Nanobody substitutions against urease subunit gamma

The site on urease subunit gamma posed a problem of mixed chemistry. Its largely helical surface set leucine, alanine and phenylalanine among charged side chains, many of them acidic, so a binder had to cover nonpolar patches without leaving buried charges unpaired. All structures and outcomes here were computed, and none came from measured binding.

Target sequence: MELTPREKDKLLLFTAALVAERRLARGLKLNYPESVALISAFIMEGARDGKSVASLMEEGRHVLTREQVMEGVPEMIPDIQVEATFPDGSKLVTVHNPII

Starting nanobody: EVQLLESGGGLVQPGGSLRLSCAASGRTGGTAIMGWFRQAPGKGREFVATIFWSGIFTYYGDSVKGRFTISRDNSKNTAYLQMNSLRAEDTAVYYCAAARHYTAGYYEEEEYDYWGQGTQVTVSS

The predicted pose of the binder on its target:
């Protein structure tokens, strides 16, 4: 069975998010791709769990702190946009300034 | 603000099992890690177990490794502690805890932002 390109992208995203989570448990700071992957996975999984867009936009700003990422990373991510699957359909979720 | 509500405590014989639940309500996306601590009479809080948001990475205190299993169900915003092969020294008030941010200090009670009221577990013949 072959995965669609969209399914492959989601697997890569979730794999990167797991790597990021493992590195945080080791006390390592995340780089730009790791930070984006973890926050994006959080949004996508929350949507599948039925959380509202408004809730995810707020909660996405509390996944990572500045101390948990490499210098300059917060400024590299002014926003994160994710098309996420909710129980009632696909919606765009935008989290502004996700690393405060 | 996240509210944590523990359940499942009680009286059990040595060698028995209990399953604790911790339901999170309120702003539930603020639980990057969830865990359990316990406090026996006259002692400080002891780290029991923690689980990260993904559900994949779990960590245990040495006294409970191999007997306790932590899990979580993010669709229900709930963490579980399955306690097997219970011993008298496991008697304590068990507290659920949660933190908004990840930390490598997951075994330190000071790293947790939210706490439940505690549930009593008594292991006695």
């Amino acid at each position: 069975m072959e995965l669609t390109p969209r399914e492959k992208d989601k697997l890569l995203l979730f794999t990167a998010a797991l790597v990021a989570e493992r590195r945080l448990a080791r006390g390592l700071k995340l780089n730009y791709p790791e930070s984006v992957a973890l926050i994006s996975a959080f949004i996508m999984e929350g949507a599948r769990d039925g959380k509202s867009v408004a809730s995810l936009m707020e909660e996405g700003r509390h996944v990572l702190t500045r101390e948990q990422v490499m210098e300059g990373v917060p400024e590299m991510i002014p926003d994160i946009q994710v098309e996420a699957t909710f129980p009632d359909g696909s919606k765009l979720v935008t989290v502004h300034n996700p690393i405060i | 603000e996240v509210q944590l509500l523990e359940s499942g405590g009680g009286l059990v014989q040595p060698g028995g099992s209990l399953r604790l639940s911790c339901a999170a309500s309120g702003r539930t996306g603020g639980t990057a890690i969830m865990g359990w601590f316990r406090q026996a009479p006259g002692k400080g809080r002891e780290f029991v177990a923690t689980i990260f948001w993904s559900g994949i990475f779990t960590y245990y205190g040495d006294s409970v490794k191999g007997r306790f299993t932590i899990s979580r169900d993010n669709s229900k915003n709930t963490a579980y502690l399955q306690m097997n092969s219970l011993r008298a020294e496991d008697t304590a008030v068990y507290y659920c805890a949660a933190a908004r941010h990840y930390t490598a200090g997951y075994y330190e009670e000071e790293e947790y932002d939210y706490w439940g009221q505690g549930t009593q577990v008594t292991v006695s013949s």

Numbering ran sequentially along each chain, without an antibody scheme. Every substitution was in the binder, and each mutant was compared with the template, the best design at that point.

At the start, binder F52, W53, S54 and F57 in CDR2 gathered around target E21. From CDR3, Y102 also reached that glutamate, while R100 and H101 met target H62 and T65, respectively.

With R27K+W53Y+H101A, predicted binding went down sharply. No reliable pose remained. Shrinking W53, which had covered target A41, F42 and E45, was a plausible cause, but the three effects could not be separated.

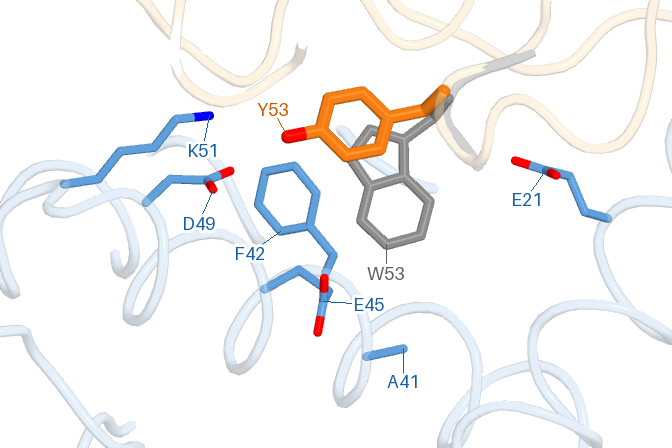
W53Y overlaid on the earlier pose near target A41, F42 and E45, with the old side chain gray, the new one orange and target residues blue. Each close-up shows one of several predicted models, with close polar atoms joined by dashes; some don't hold up in repeat predictions, and the text doesn't count them.

The predicted effect of R27H on binding was neutral. This CDR1 residue traded a glancing contact with target E59 for one with E58, suggesting a peripheral role. The starting design remained the template.

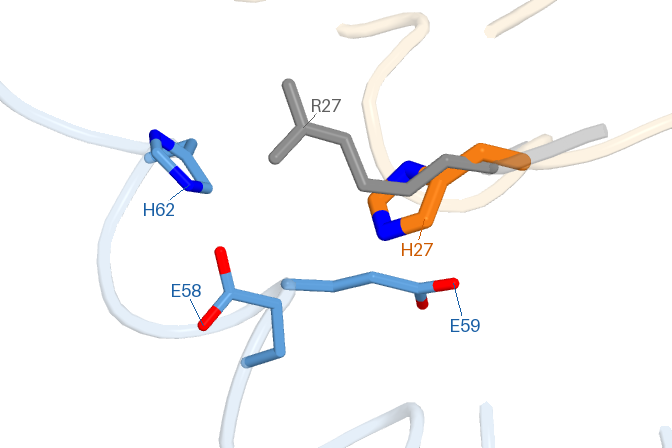
R27H beside target E58, E59 and H62.

The computed outcome of G30R was a gain in binding. Glycine had made no lasting contact, whereas arginine reached from CDR1 to form a salt bridge with target E58 and to lie against target H62, hydrogen bonding to it. Binder R100 lost its hold on that histidine, but the new pairing apparently outweighed the loss. This mutant became the template.

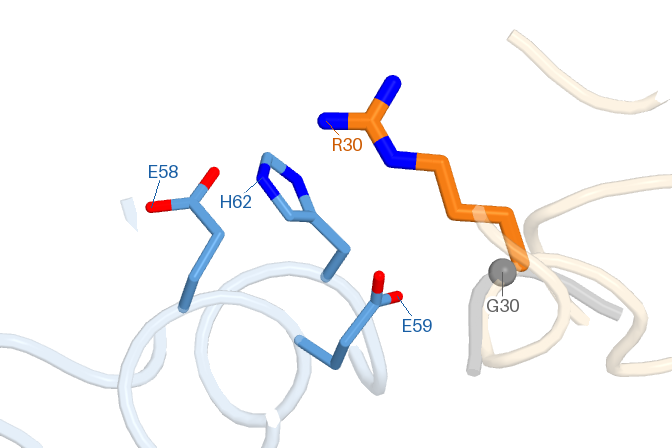
G30R beside target E58, E59 and H62.

Scoring Y102N suggested far poorer binding. Tyrosine had rested against target E21, L24 and L38, with a hydrogen bond to E21 and a backbone hydrogen bond to target Q68. Asparagine was probably too short and polar to fill that space, and the binder could not be placed with confidence.

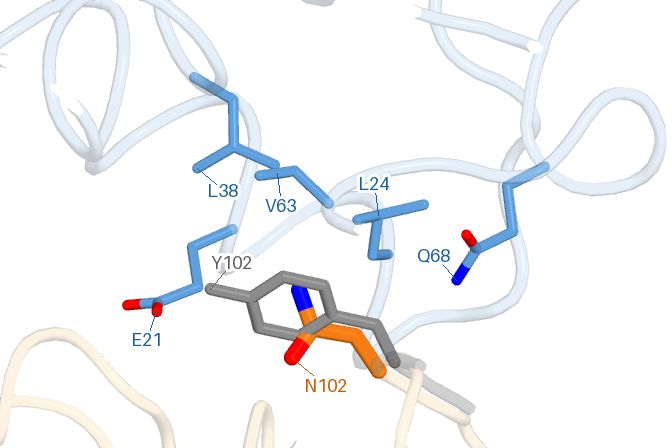
Y102N among target E21, L24, L38 and Q68.

With F57L, predicted binding went up. Leucine kept the CDR2 contacts with target E21 and R22 and gave up the one with L18. A smaller aliphatic group may have sat more easily against the helix, though the contacts alone did not explain the gain. The substitution was carried forward.

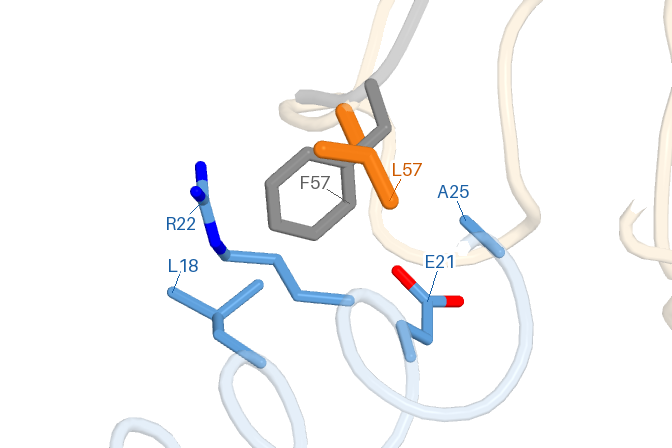
F57L against target L18, E21 and R22.

The modelled effect of F52L+L57I+Y102K on binding was strongly negative, and no dependable pose emerged. The mutant removed one ring from target E21 and A25 and replaced another with a charge beside target L24 and L38. Either could have hurt, and the part played by isoleucine was unresolved.

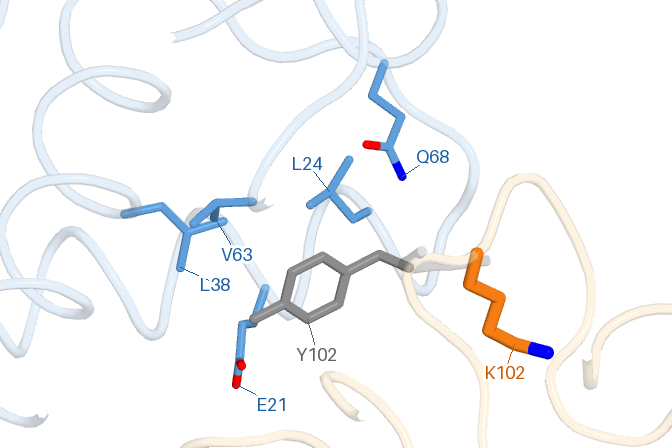
Y102K overlaid on the earlier pose near target E21, L24 and L38.

The outcome of L57G was a large predicted loss of binding. Where leucine had leaned on target E21 and R22, glycine only grazed E21. Position 57 thus seemed to need some side-chain bulk, though less than phenylalanine supplied. Glycine may also have loosened the loop.

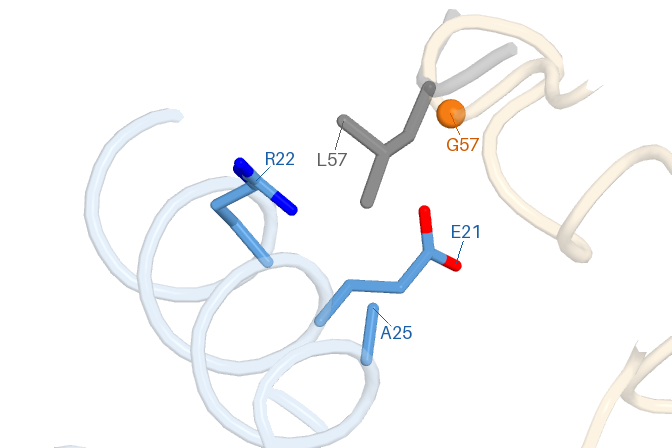
L57G near target E21, R22 and A25.

Scoring A32L suggested better binding. Alanine had made no consistent contact, but leucine extended from CDR1 to target F42 and V63, probably burying nonpolar surface that the methyl group could not reach. Leucine joined the template.

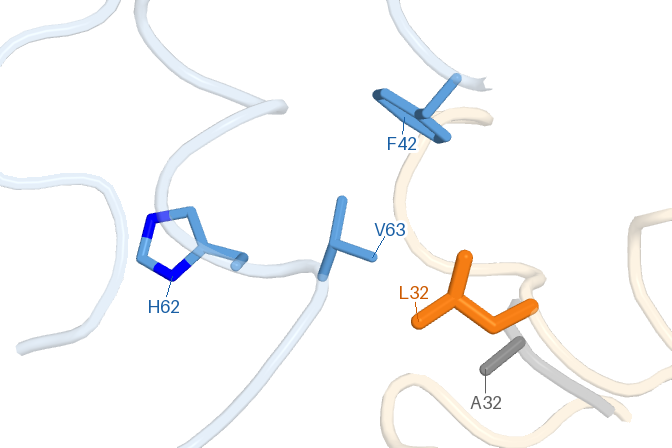
A32L near target F42, H62 and V63.

With G29T, predicted binding stayed about level. In CDR1, glycine had skimmed target F42, K51 and E59. Threonine settled against the last two, and binder N77 gained a hydrogen bond to target K51. The added contacts brought no clear benefit, so glycine was retained.

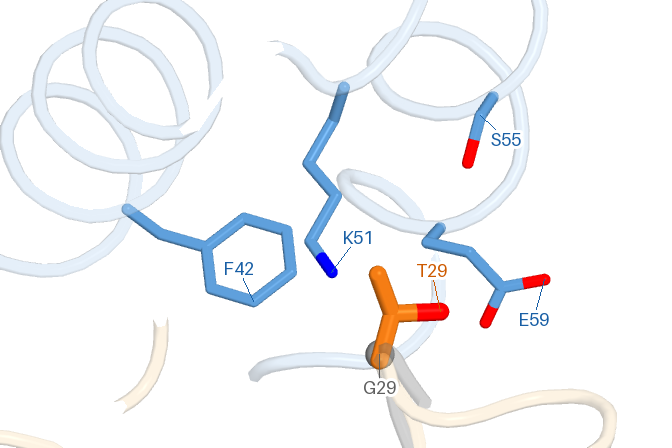
G29T near target F42, K51 and E59.

The predicted effect of Y102F on binding was strongly negative. The binder adopted a different pose in which the ring had no stable partner. Only a hydroxyl had been removed, which pointed to its hydrogen bond with target E21 as an anchor.

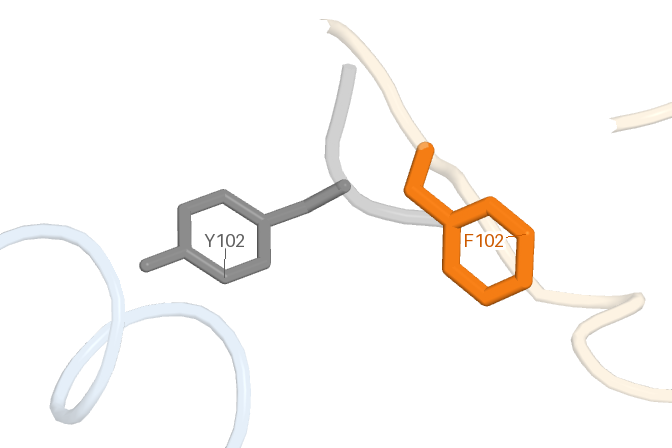
Y102F, with the old binder laid onto the new pose and no target residue close enough to draw.

The computed outcome of F52Y+A104G+Y106R was a large loss of binding, with no trustworthy pose. F52 had lain against target E21 and A25, while A104 and Y106 in CDR3 had only brushed the region around target A25. A crowded hydroxyl, a looser loop or the new charge could each have contributed.

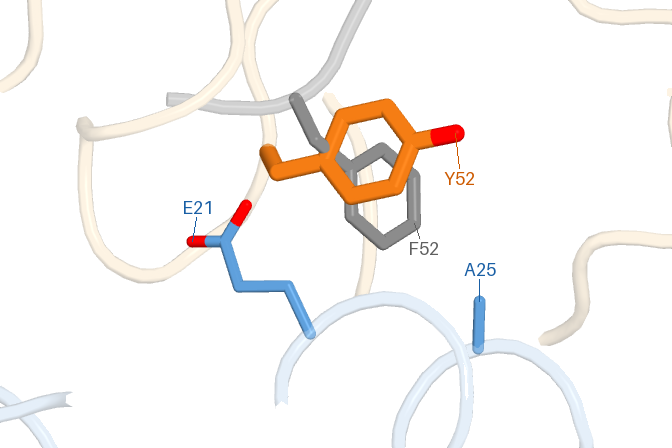
F52Y beside target E21 and A25.

Scoring Y102A suggested much poorer binding. Alanine preserved the contact with target L24 and the backbone bond to Q68, but lost target E21 and L38. A new contact between binder W53 and target E21 evidently did not make up for the missing phenol.

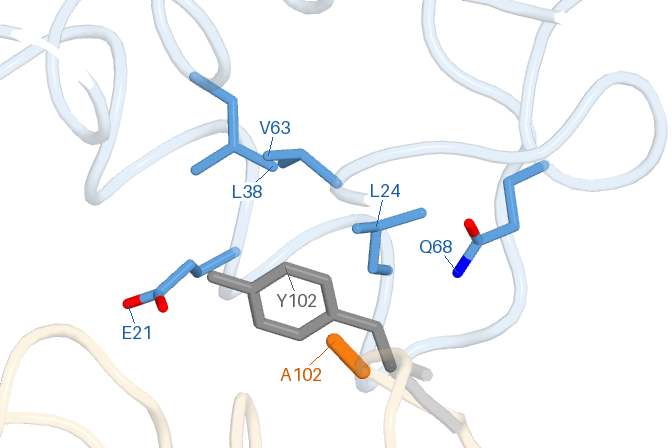
Y102A among target E21, L24, L38 and Q68.

With Y102M, predicted binding went down steeply. Methionine still lay against target E21, L24 and L38 and kept the backbone bond to Q68, lacking only the hydrogen bond to E21. Together with the phenylalanine mutant, this suggested that nonpolar filling was insufficient. A carboxylate shielded from water generally needs a well-placed donor.

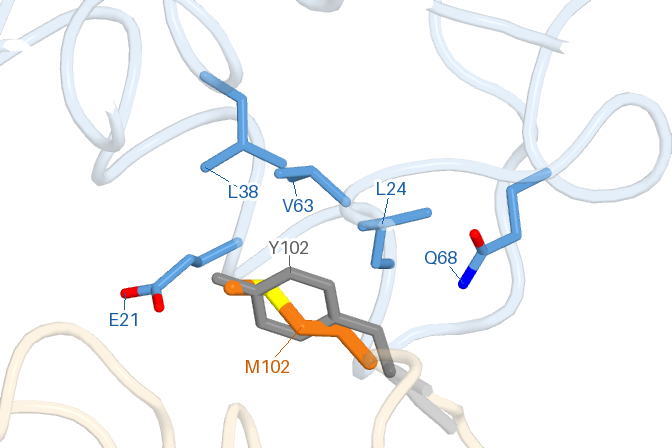
Y102M among target E21, L24, L38 and Q68.

The modelled effect of G29L on binding was strongly negative. The pose changed, and the light contacts with target F42, K51 and E59 disappeared. Since threonine had been tolerated, glycine itself was not required. Leucine was perhaps too large or too nonpolar for this partly charged edge.

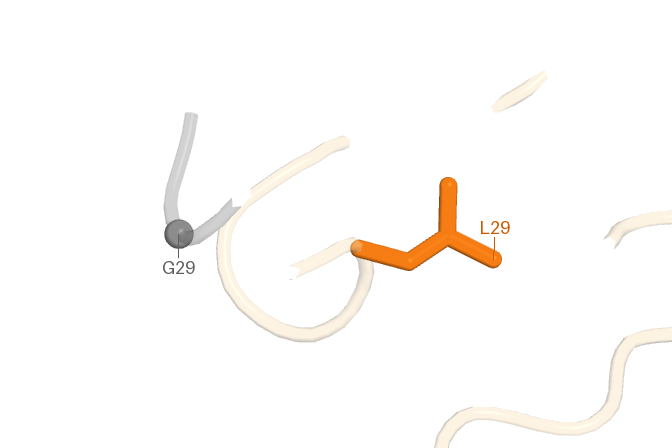
G29L, with the old binder laid onto the new pose and no target residue within drawing range.

The computed outcome of R100N was no real change in binding. Both residues only grazed target H62, consistent with position 100 having contributed little since G30R. The template kept R100.

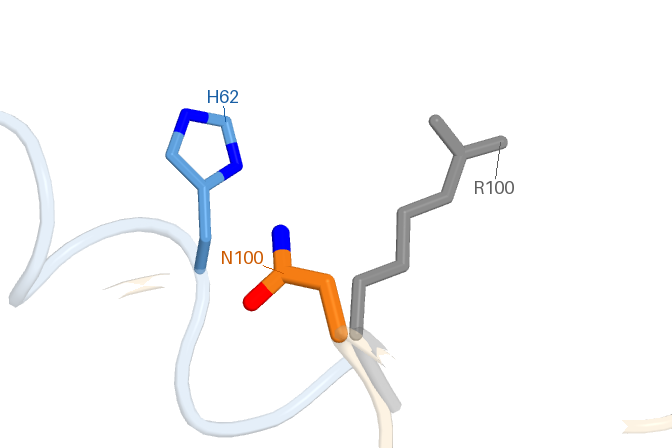
R100N beside target H62.

Scoring Y106Q suggested far poorer binding. Tyrosine had made only faint contact with target A25, yet its replacement shifted the pose, separating binder L32 from target F42 and V63, and binder W53 from target A41. The ring may have supported the arrangement of the binding loops.

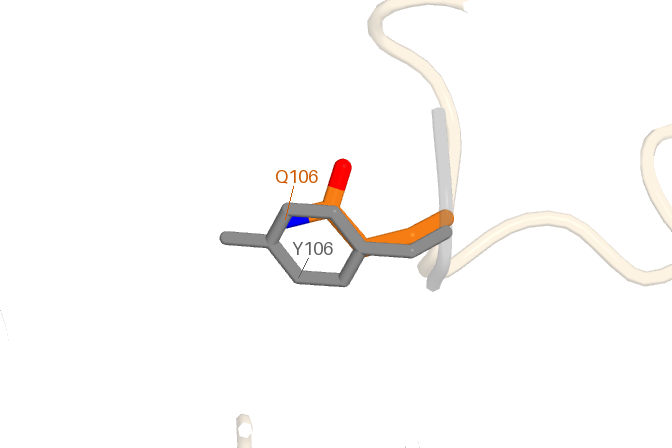
Y106Q, with the old binder laid onto the new pose and no target residue near enough to show.

With W53V, predicted binding fell sharply, and no convincing pose was found. Tryptophan had spanned target A41, F42 and E45 while its backbone bonded to target E21. A small, branched valine presumably could not cover the same surface.

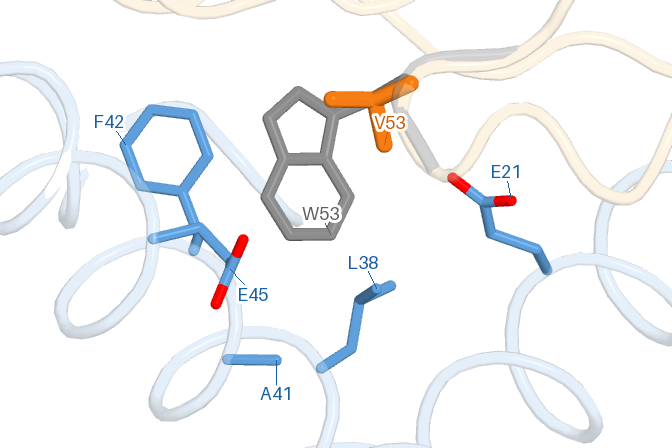
W53V overlaid on the earlier pose near target E21, A41, F42 and E45.

The predicted effect of I56V+L57V+E111Y on binding was positive. V56 maintained the contact with target L18, and V57 kept target R22 while releasing E21. Position 111 in CDR3 had no persistent target contact before or after. The contacts did not explain the gain, and no single substitution could be credited. All three entered the template.

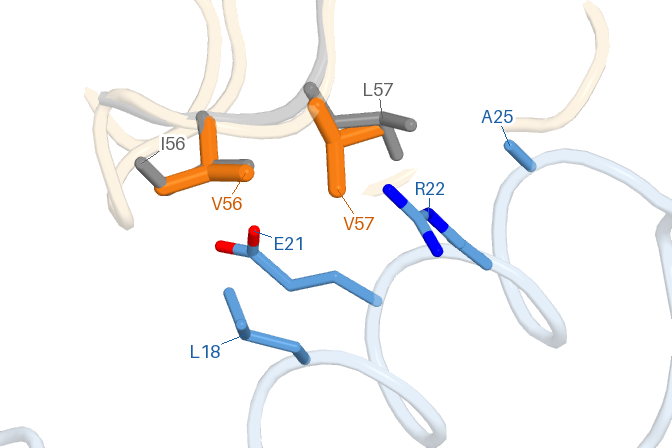
I56V+L57V near target L18, E21 and R22.

The outcome of V56I+V57F+Y102F was a large predicted loss of binding, leaving no reliable pose. The first two substitutions restored the starting residues facing target L18 and R22. The third removed the hydroxyl that bonded to target E21 and was the likeliest cause given its earlier result alone, although this mutant did not isolate it. The template stood.

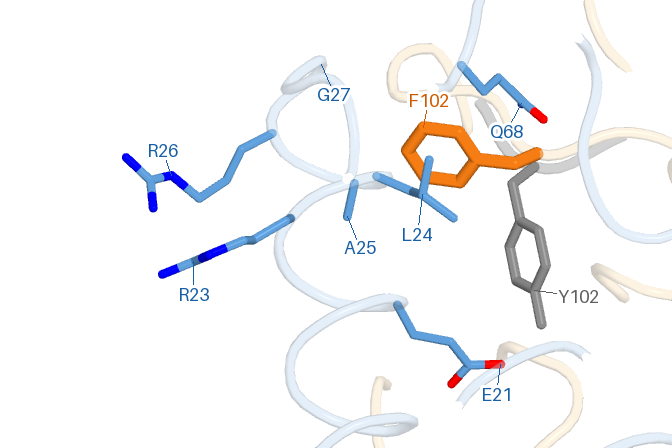
Y102F overlaid on the earlier pose near target E21, L24 and Q68.

The best design carried G30R+A32L+I56V+F57V+E111Y. It had a confidently modelled interface and was predicted to bind far better than the start.

Final sequence: EVQLLESGGGLVQPGGSLRLSCAASGRTGRTLIMGWFRQAPGKGREFVATIFWSGVVTYYGDSVKGRFTISRDNSKNTAYLQMNSLRAEDTAVYYCAAARHYTAGYYEEEYYDYWGQGTQVTVSS

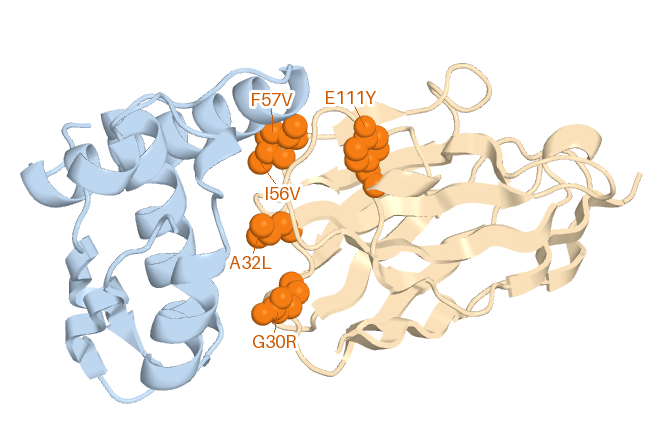
The final complex, with the target pale blue, the binder pale orange and side chains that differ from the start as orange spheres.

Overall, the predictions favored a binder organized around target E21, with hydrogen bonds from binder S54, the W53 backbone and the Y102 hydroxyl. Position 102 called for tyrosine, which combined that donor with a ring against target L24 and L38. Position 53 favored the broad face of tryptophan, which finally covered target L38, A41, F42 and E45. Binder F52 lay against target E21 and A25 but was never varied alone, and the final contacts of binder Y59 with target A25 and binder S75 with target D49 went untested.

Around this core, the predictions favored leucine at binder position 32 for target F42 and V63, and modest aliphatic side chains at 56 and 57 for target L18 and R22. Arginine at 30 helped when introduced, although its salt bridge was not among the final design's steady contacts. They disfavored replacing binder Y102, shrinking W53, stripping position 57 to glycine, putting leucine at 29, or exchanging Y106 for glutamine, however slight that tyrosine's direct contact appeared.